Nanobody substitutions against a phage repressor from Aurantimonas

The surface this nanobody covers is a patch of strands, loops and a little helix on a phage repressor from Aurantimonas sp. 22II-16-19i, where hydrophobic side chains lie beside polar and charged ones. All structures and effects on binding described here come from computer prediction, and none from laboratory measurement.

The target, possibly a single domain of the protein: MDVQASAGSGRIAHSETVDAFVAFQEAFLRSIGVNPAFGTILPVSGDSMYPTLSDQDQVLIDTSIDHVVDNALYAVVYSDLVLVKRVQLMRDGSIILSSDNKSAGYVDERVEPHELPSLHIVGRVKAHLRYM

The starting nanobody: QVQLQESGGGLVQAGGSLRLSCAASGTLSSLDWVGWYRQAPGKERELVAGIYTSGSTYYADSVKSRFTISRDNAKNTVYLQMNSLKPEDTAVYYCAALRYTLTFEAYWGQGTQVTVSS

Backbone model:
């Protein structure tokens, strides 16, 4: 069930910025077409999506989407880890989970139609914030 | 819950044609991809043709130019037109549908027998 520090023993900790986060979340979320009730923030770990995302970026996830969009970024659950992948829809009904970091030796993962029910998408990545 | 009901199978002479239908019990437009698979005795199931809601299609090399997949959302039905049938097309044909939601849903029909006599 819980496997990561960000999801395990605690909740996403953003209490110190709640007022600013709520104001930013509502206005910004609506500007990019996200219903505030379904927006959530998750941390990025690792470099598999570099240069699109960097380690320790925060990503805004829209959990309300009801269909996968070809070639868009998604937060997916794999072995109880939340990973960010680009999802590509193939003509034969399979999908490719790919990493944007092509220089680091990450390998695309092909998911066949019979394997798809074991894959879970948390939501679509709509924006990111980078630590300074 | 979506159920898929296949029809149109049967016995046909080589060179003949058959049209398979896959009727969905829900709204077909909510199914992102529909495909036809076939399985002959002693062989592995193979994808024959597939179609997205967008109209983008896939055909296996063994049926290219002879088979045509099409989608009629108003009738909630996907068709497989099989022309110039050969004995090696003999198989049970299965309709499958995928819904690319956050949980990915897959649906299968029960299969319909196609037999092509020489």
């Amino acid at each position: 069930m819980d496997v990561q520090a960000s999801a395990g023993s605690g909740r996403i900790a953003h209490s110190e910025t709640v007022d600013a986060f709520v104001a930013f979340q509502e206005a910004f979320l609506r500007s990019i077409g996200v219903n505030p009730a379904f927006g959530t923030i998750l941390p990025v770990s690792g470099d598999s999506m570099y240069p699109t995302l960097s380690d320790q970026d925060q990503v805004l996830i829209d959990t309300s989407i009801d269909h996968v969009v070809d070639n868009a970024l998604y937060a997916v659950v794999y072995s109880d880890l939340v990973l960010v992948k680009r999802v590509q829809l193939m003509r034969d009904g399979s999908i490719i989970l790919s990493s944007d970091n092509k220089s680091a030796g990450y390998v695309d993962e092909r998911v066949e139609p019979h394997e798809l029910p074991s894959l879970h998408i948390v939501g679509r990545v709509k924006a990111h914030l980078r630590y300074m | 819950q979506v159920q898929l009901q296949e029809s149109g199978g049967g016995l046909v002479q080589a060179g003949g044609s058959l049209r398979l239908s896959c009727a969905a019990s829900g709204t077909l437009s909510s199914l992102d991809w529909v495909g036809w698979y076939r399985q002959a005795p002693g062989k592995e199931r193979e994808l024959v043709a597939g179609i997205y809601t967008s109209g983008s299609t896939y055909y296996a090399d063994s049926v290219k130019s002879r088979f045509t997949i099409s989608r009629d959302n108003a009738k909630n039905t996907v068709y497989l037109q099989m022309n110039s049938l050969k004995p090696e097309d003999t198989a049970v044909y299965y309709c499958a549908a995928l819904r690319y939601t956050l949980t990915f849903e897959a649906y299968w029909g029960q299969g319909t027998q196609v037999t092509v006599s020489s």

Residues are numbered sequentially along each chain, without an antibody numbering scheme. At the start, the binder's Trp33, Leu47, Tyr52 and Tyr58 gather around the target's stretch from Leu89 to Gly93. The binder's third binding loop, CDR3, covers a largely hydrophobic area that includes the target's Ile65, Val68, Ile95, Leu116, Leu119 and Ile121. Each round is compared with the baseline, the best design up to that point, beginning with the starting nanobody.

Round 1. What follows from combining D32Y in CDR1 with A106V in CDR3? Result: Predicted binding is much weaker, and neither substitution is kept. In the baseline, the binder's Asp32 hydrogen-bonds to the target's His67, while its Ala106 only grazes the target's Pro117. The variant cannot be placed reliably on the target, so its contacts are unknown and the loss cannot be assigned to either change.

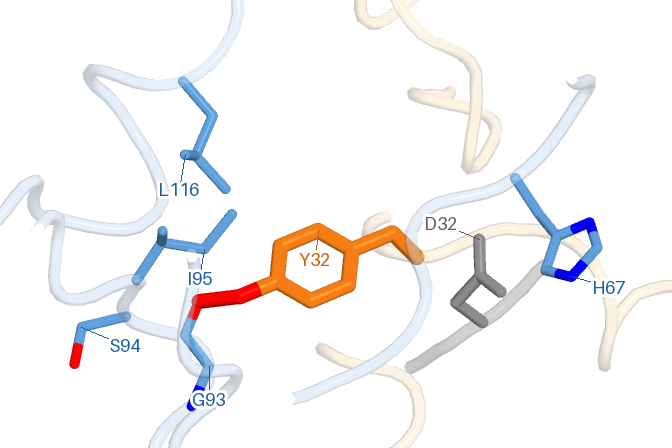
D32Y is shown near the target's His67, Gly93 and Ile95, with the old side chain gray, the new one orange and target residues blue. Throughout, dashed lines are the polar contacts of just the one model drawn; a bond that most other predictions lack is treated as absent in the text.

Round 2. How does S56Y in CDR2 affect the design? Result: Predicted binding is essentially unchanged, and Ser56 stays. The serine just brushes the target's Arg91, whereas tyrosine rests against it. Aromatic rings often pair well with arginine, but the added contact brings no evident gain here.

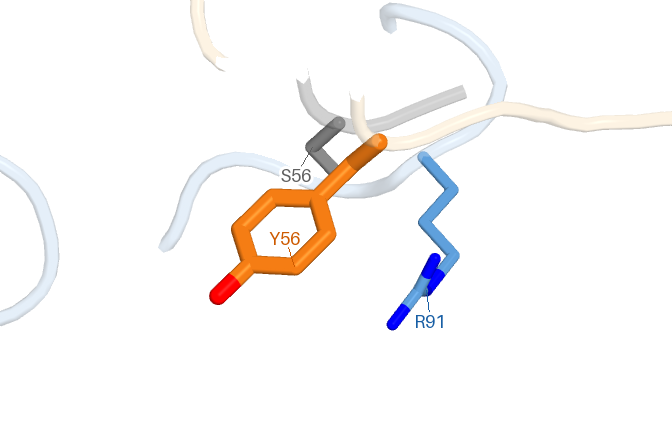
S56Y is shown with the target's Arg91.

Round 3. What does Y52L in CDR2 do? Result: It is predicted to improve binding and enters the baseline. The binder's Tyr52 lies against the target's Leu89, Met90 and Arg91 and hydrogen-bonds to the Met90 backbone. Leucine gives up that bond but keeps the packing, and the backbone of the binder's Thr57 gains a hydrogen bond to Arg91. The smaller hydrophobic side chain may let CDR2 settle more comfortably against this stretch.

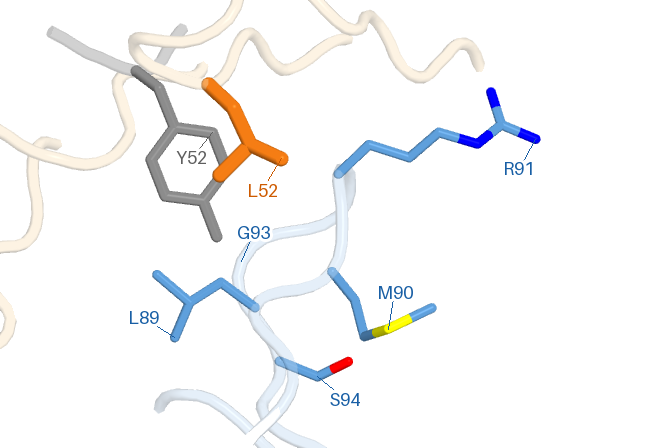
Y52L is shown with the target's Leu89, Met90 and Arg91.

Round 4. What happens when Y100F removes a hydroxyl group from CDR3? Result: Predicted binding is reduced, so Tyr100 remains. Phenylalanine preserves the packing with the target's Val68, Leu89 and Ile95, along with the main-chain hydrogen bond to Val68. It cannot make the tyrosine's hydrogen bond to the backbone of the target's Gly93, and the binder's Leu98 also loses contact with the target's Pro113. With the ring in this location, the hydroxyl appears to be a useful anchor.

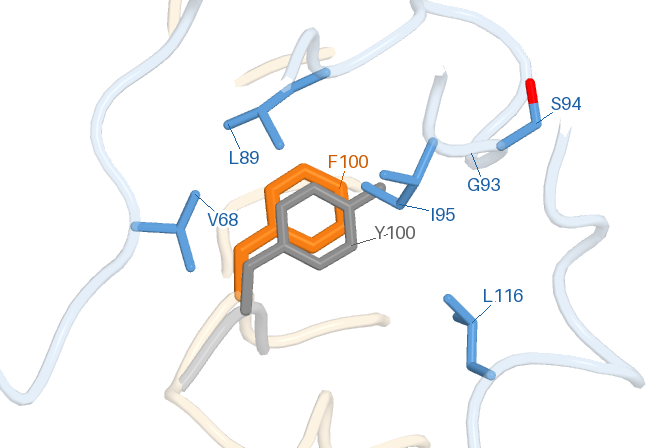
Y100F is shown with the target's Val68, Leu89, Gly93 and Ile95.

Round 5. How does D32Y fare alone on the present baseline? Result: It is predicted to impair binding and is not adopted. The binder's Asp32 both touches and hydrogen-bonds to the target's His67. Tyrosine instead reaches the target's Leu89 and bonds to the Met90 backbone, while the binder's Leu98 again parts from Pro113. The binder's Tyr100 also uses Leu89 in the baseline, so the two rings may compete for space.

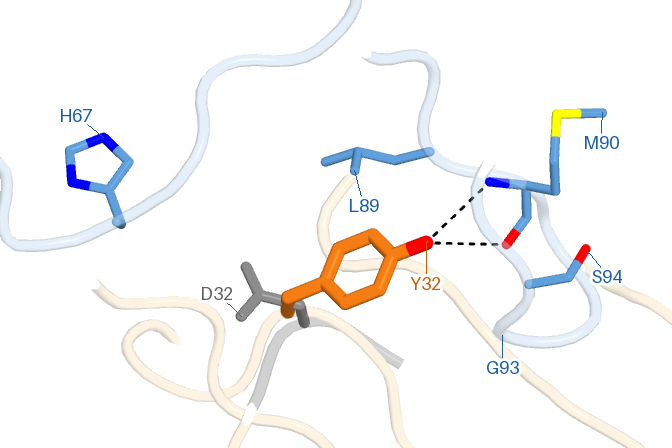
D32Y is shown with the target's His67, Leu89 and Met90.

Round 6. What is the effect of G50V in CDR2 together with L102I in CDR3? Result: The pair is predicted to be very harmful and is dropped. Position 50 has only marginal contact with the target's Arg91 before and after. Ile102 retains leucine's packing with the target's Ile65 and Ile121 and its main-chain bond to Ile121, and it adds contact with Asp66. Elsewhere, the binder's Leu52 loses Met90, its Thr57 loses the bond to Arg91, and its Leu98 loses Pro113. The added branching may shift the loops, though neither substitution is tested alone.

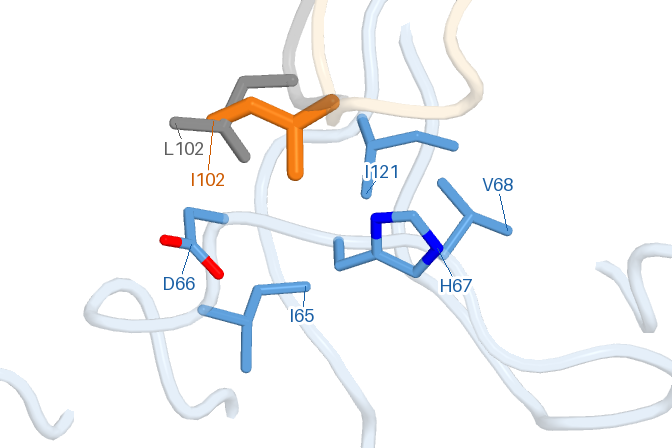
L102I is shown with the target's Ile65, Asp66 and Ile121.

Round 7. What comes of T103G in CDR3? Result: The substitution is predicted to be harmless but no real help, and the baseline stands. The binder's Thr103 skims the target's His120, and glycine has similarly faint contact with Pro117. Although the binder's Tyr100 loses its contact with Ile95, the threonine side chain seems to contribute little.

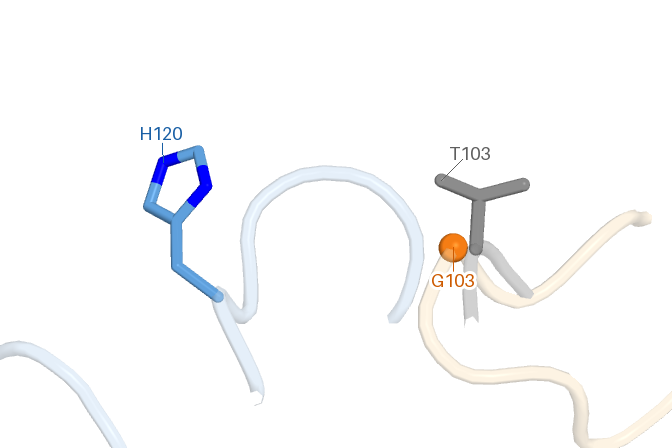
T103G is shown with the target's His120.

Round 8. How does the design respond to T57S and Y58F in CDR2? Result: Predicted binding is about the same, and neither is carried forward. Ser57 keeps the hydrogen bond to the target's Arg91, as expected for a bond made through the binder's backbone. Phe58 lies against the target's Arg91 and Asp92 just as tyrosine does, suggesting that the ring matters more than its hydroxyl.

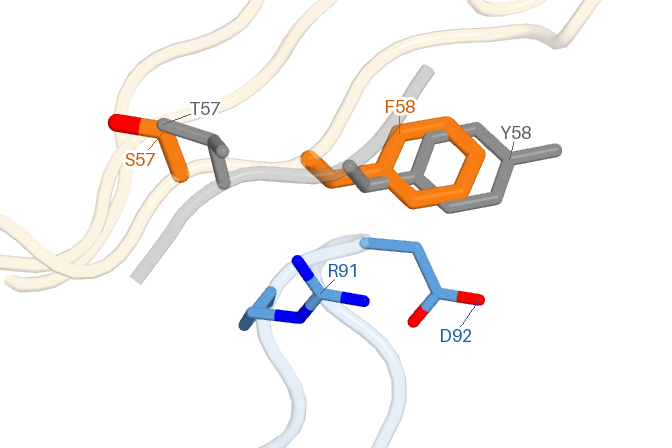
T57S and Y58F are shown with the target's Arg91 and Asp92.

Round 9. What does T53S in CDR2 change? Result: Predicted binding is effectively unchanged, so Thr53 is retained. Neither threonine nor serine makes lasting contact with the target, which probably explains why removing a methyl group matters so little.

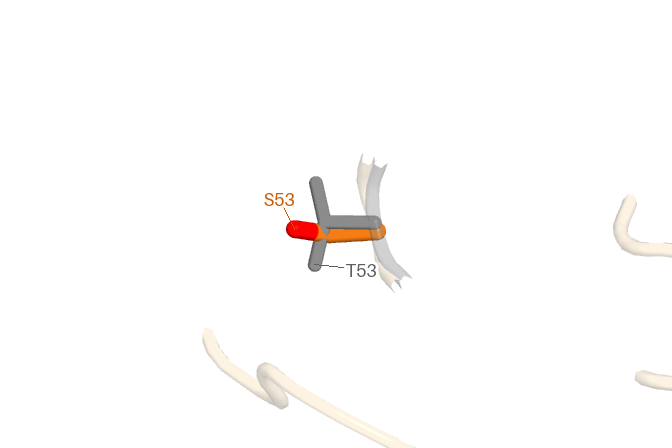
T53S is shown, with no target residue near enough to draw.

Round 10. What happens with D32L in CDR1? Result: Predicted binding is weaker, and Asp32 stays. Leucine trades the aspartate's hydrogen bond to the target's His67 for hydrophobic contact with Val68. The binder's Tyr100 loses its main-chain bond to Val68 and shifts toward the target's Ile65 and Ile121, bonding to the Ile121 backbone. The binder's Leu98 loses Gly93 and Pro113. Position 32 thus seems to influence how CDR3 sits, and here the new contacts apparently fail to repay the losses.

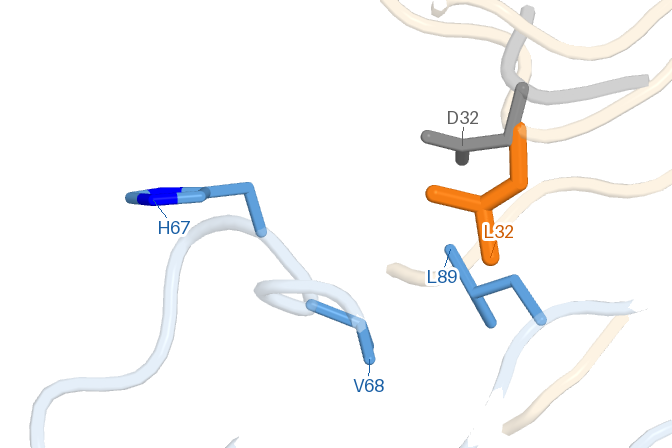
D32L is shown with the target's His67, Val68 and Leu89.

Round 11. What happens when D32Y and Y100F are made together? Result: Predicted binding is improved, and both join Y52L in the baseline. Position 32 leaves the target's His67, and its new ring lies against Leu89. Phe100 gives up the tyrosine's contacts with Leu89 and Ile95 and its bonds to Val68 and Gly93, settling among the target's Ile65, Asp66, His67, Val68 and Ile121. The binder's Trp33 gains packing with Arg91, while its Leu102 loses its packing with Ile65 and Ile121 and its backbone bond to Ile121.

Each substitution alone is predicted to impair binding on the same baseline, so the benefit belongs to the pair. Plausibly, a ring at 100 that is no longer tethered to Gly93 can move into the area Leu102 occupied, while Tyr32 covers Leu89 in its place.

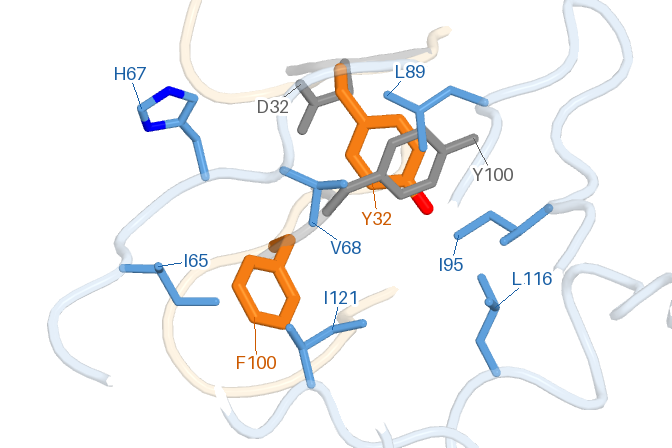
D32Y and Y100F are shown with the target's Ile65, His67, Val68, Leu89 and Ile121.

Round 12. How does F100K in CDR3 affect the design? Result: Predicted binding is sharply reduced, and Phe100 is kept. Lysine holds on to the target's His67 but loses the ring's contacts with Ile65, Asp66, Val68 and Ile121. The binder's Leu102 regains Ile65, evidently without making up the difference. A flexible, charged side chain seems a poor match for this largely hydrophobic site, even with the acidic Asp66 nearby.

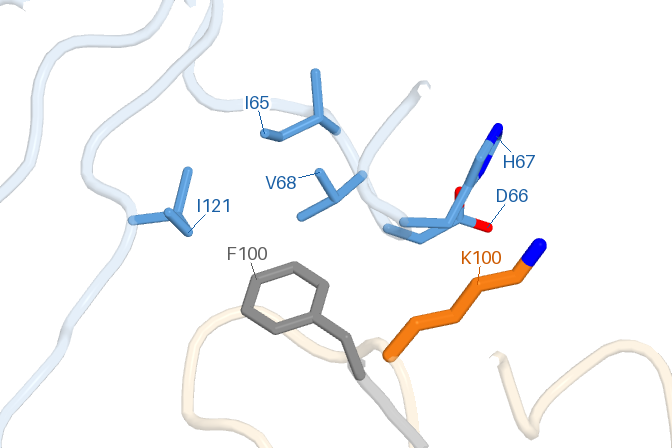
F100K is shown with the target's Ile65, Asp66, His67, Val68 and Ile121.

Round 13. What does Y32I in CDR1 do? Result: It is predicted to impair binding severely, so the baseline keeps Tyr32. The tyrosine leans on the target's Leu89, whereas the isoleucine variant yields no dependable model of the complex. Hydrophobic character alone appears insufficient, perhaps because isoleucine lacks the ring's reach and flat face.

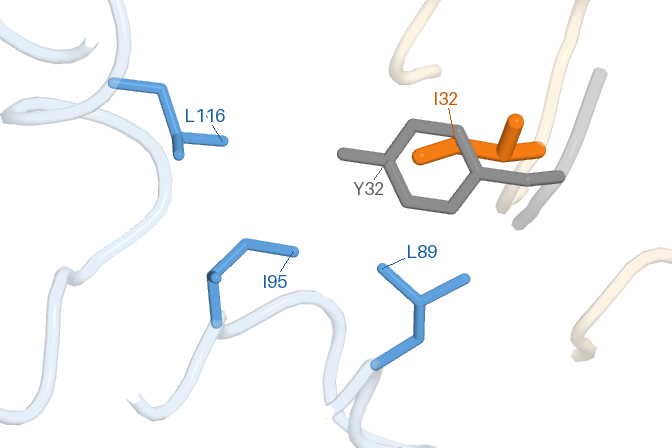
Y32I is shown with the target's Leu89, Ile95 and Leu116.

Round 14. What follows from L52F in CDR2 with T101N in CDR3? Result: Predicted binding is far weaker, and both are discarded. In the baseline, the binder's Leu52 fits against the target's Leu89, Met90 and Arg91, while Thr101 only brushes Ile65 and Asp66. The variant's placement is too uncertain to interpret. A ring at 52 might fit less well, in keeping with round 3, but tyrosine is accommodated there in the starting design, and T101N could also be responsible.

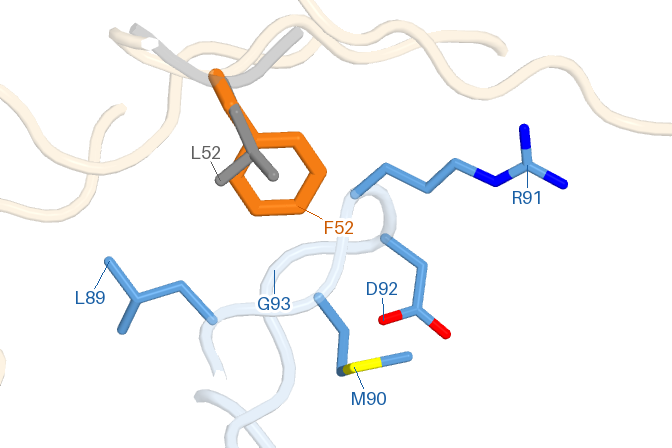
L52F is shown with the target's Leu89, Met90 and Arg91, with the variant overlaid on the earlier design's pose.

Round 15. How does Y32V in CDR1 compare with the baseline? Result: It is predicted to be very harmful and is set aside. No trustworthy binding arrangement emerges. Like isoleucine, valine branches close to the backbone, and it may be too short to replace the tyrosine's contact with the target's Leu89.

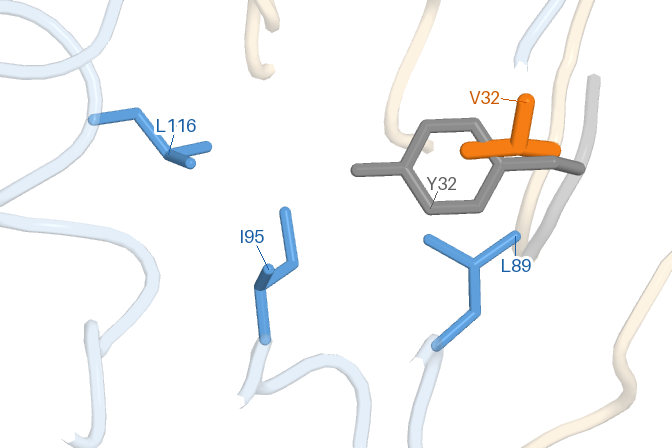
Y32V is shown with the target's Leu89, Ile95 and Leu116.

Round 16. What is the effect of L52A and S54N in CDR2? Result: Predicted binding is greatly reduced, and the baseline is unaltered. The binder's Ser54 has no stable target contact, whereas alanine at 52 removes most of a side chain that meets the target's Leu89, Met90 and Arg91. Lost packing is a reasonable suspicion, but the changes are not separated, and the modelled complex is too uncertain to confirm it.

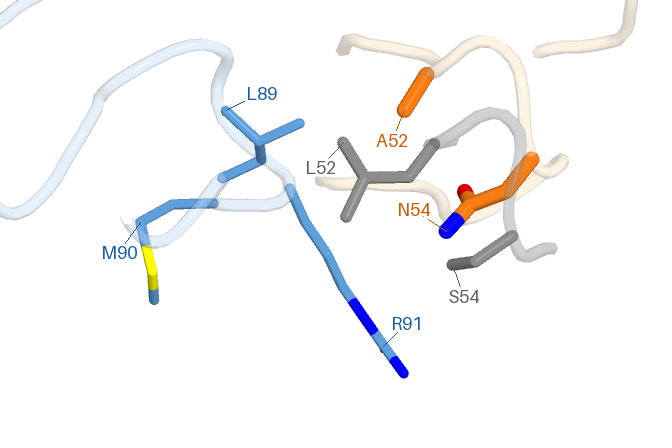
L52A and S54N are shown with the target's Leu89, Met90 and Arg91.

Round 17. What comes of Y32A in CDR1? Result: Predicted binding is much weaker, and Tyr32 remains. Again the binder has no reliable position on the target. Alanine is unbranched, so branching alone cannot explain the results at 32. The shared feature is loss of the tyrosine, whose contact with the target's Leu89 seems necessary once the binder's Phe100 sits elsewhere.

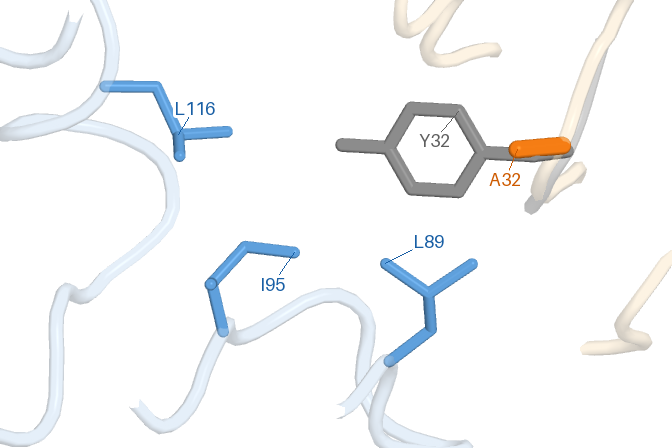
Y32A is shown with the target's Leu89, Ile95 and Leu116.

Round 18. How does the design respond to L102G in CDR3? Result: Predicted binding is stronger, and the substitution is kept. The binder's Leu102 now only grazes the target's Ile65, and glycine lightly touches Ile65 and Asp66. These contacts do not explain the gain. With Phe100 occupying the leucine's former site, glycine may remove idle bulk or let the loop turn more easily.

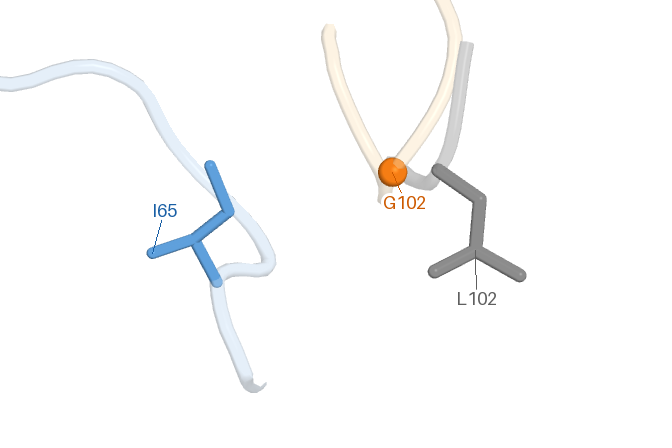
L102G is shown with the target's Ile65.

The best design overall carries D32Y, Y52L, Y100F and L102G. Its predicted binding is much stronger than that of the starting nanobody, and its interface is modelled with confidence.

The final nanobody: QVQLQESGGGLVQAGGSLRLSCAASGTLSSLYWVGWYRQAPGKERELVAGILTSGSTYYADSVKSRFTISRDNAKNTVYLQMNSLKPEDTAVYYCAALRFTGTFEAYWGQGTQVTVSS

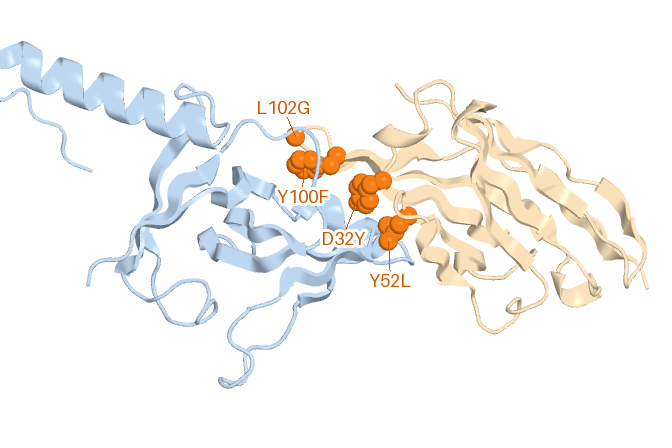
The whole final complex is shown with the target pale blue, the binder pale orange and side chains that differ from the start as orange spheres.

On this target, the predictions favor a pair of aromatic side chains in the binder: tyrosine at 32 against the target's Leu89, and phenylalanine at 100 against its Ile65 to Val68 loop and Ile121. Along the target's Leu89 to Gly93 stretch, they favor a medium-sized hydrophobic residue, leucine, at binder position 52. The backbone of the binder's Thr57 bonds to Arg91, and its ring at 58, either tyrosine or phenylalanine, covers Arg91 and Asp92.

Other binder residues support the modelled interface but are never varied. Trp33 bonds to the target's Arg91 backbone and meets Asp92 and Gly93, the framework's Leu47 touches Asp92, Leu98 contacts Gly93, Pro113 and Leu116, and Phe104 covers Ile95, Leu116, Leu119 and Ile121. With both favored rings in place, glycine is preferred to leucine at binder position 102, while the changes tried at 53, 56 and 103 make little difference.

The predictions argue against introducing either D32Y or Y100F without the other, against aliphatic side chains at 32, and against lysine at 100. They also disfavor the pairs D32Y with A106V, G50V with L102I, L52F with T101N, and L52A with S54N, although the share of each substitution in those losses is unresolved.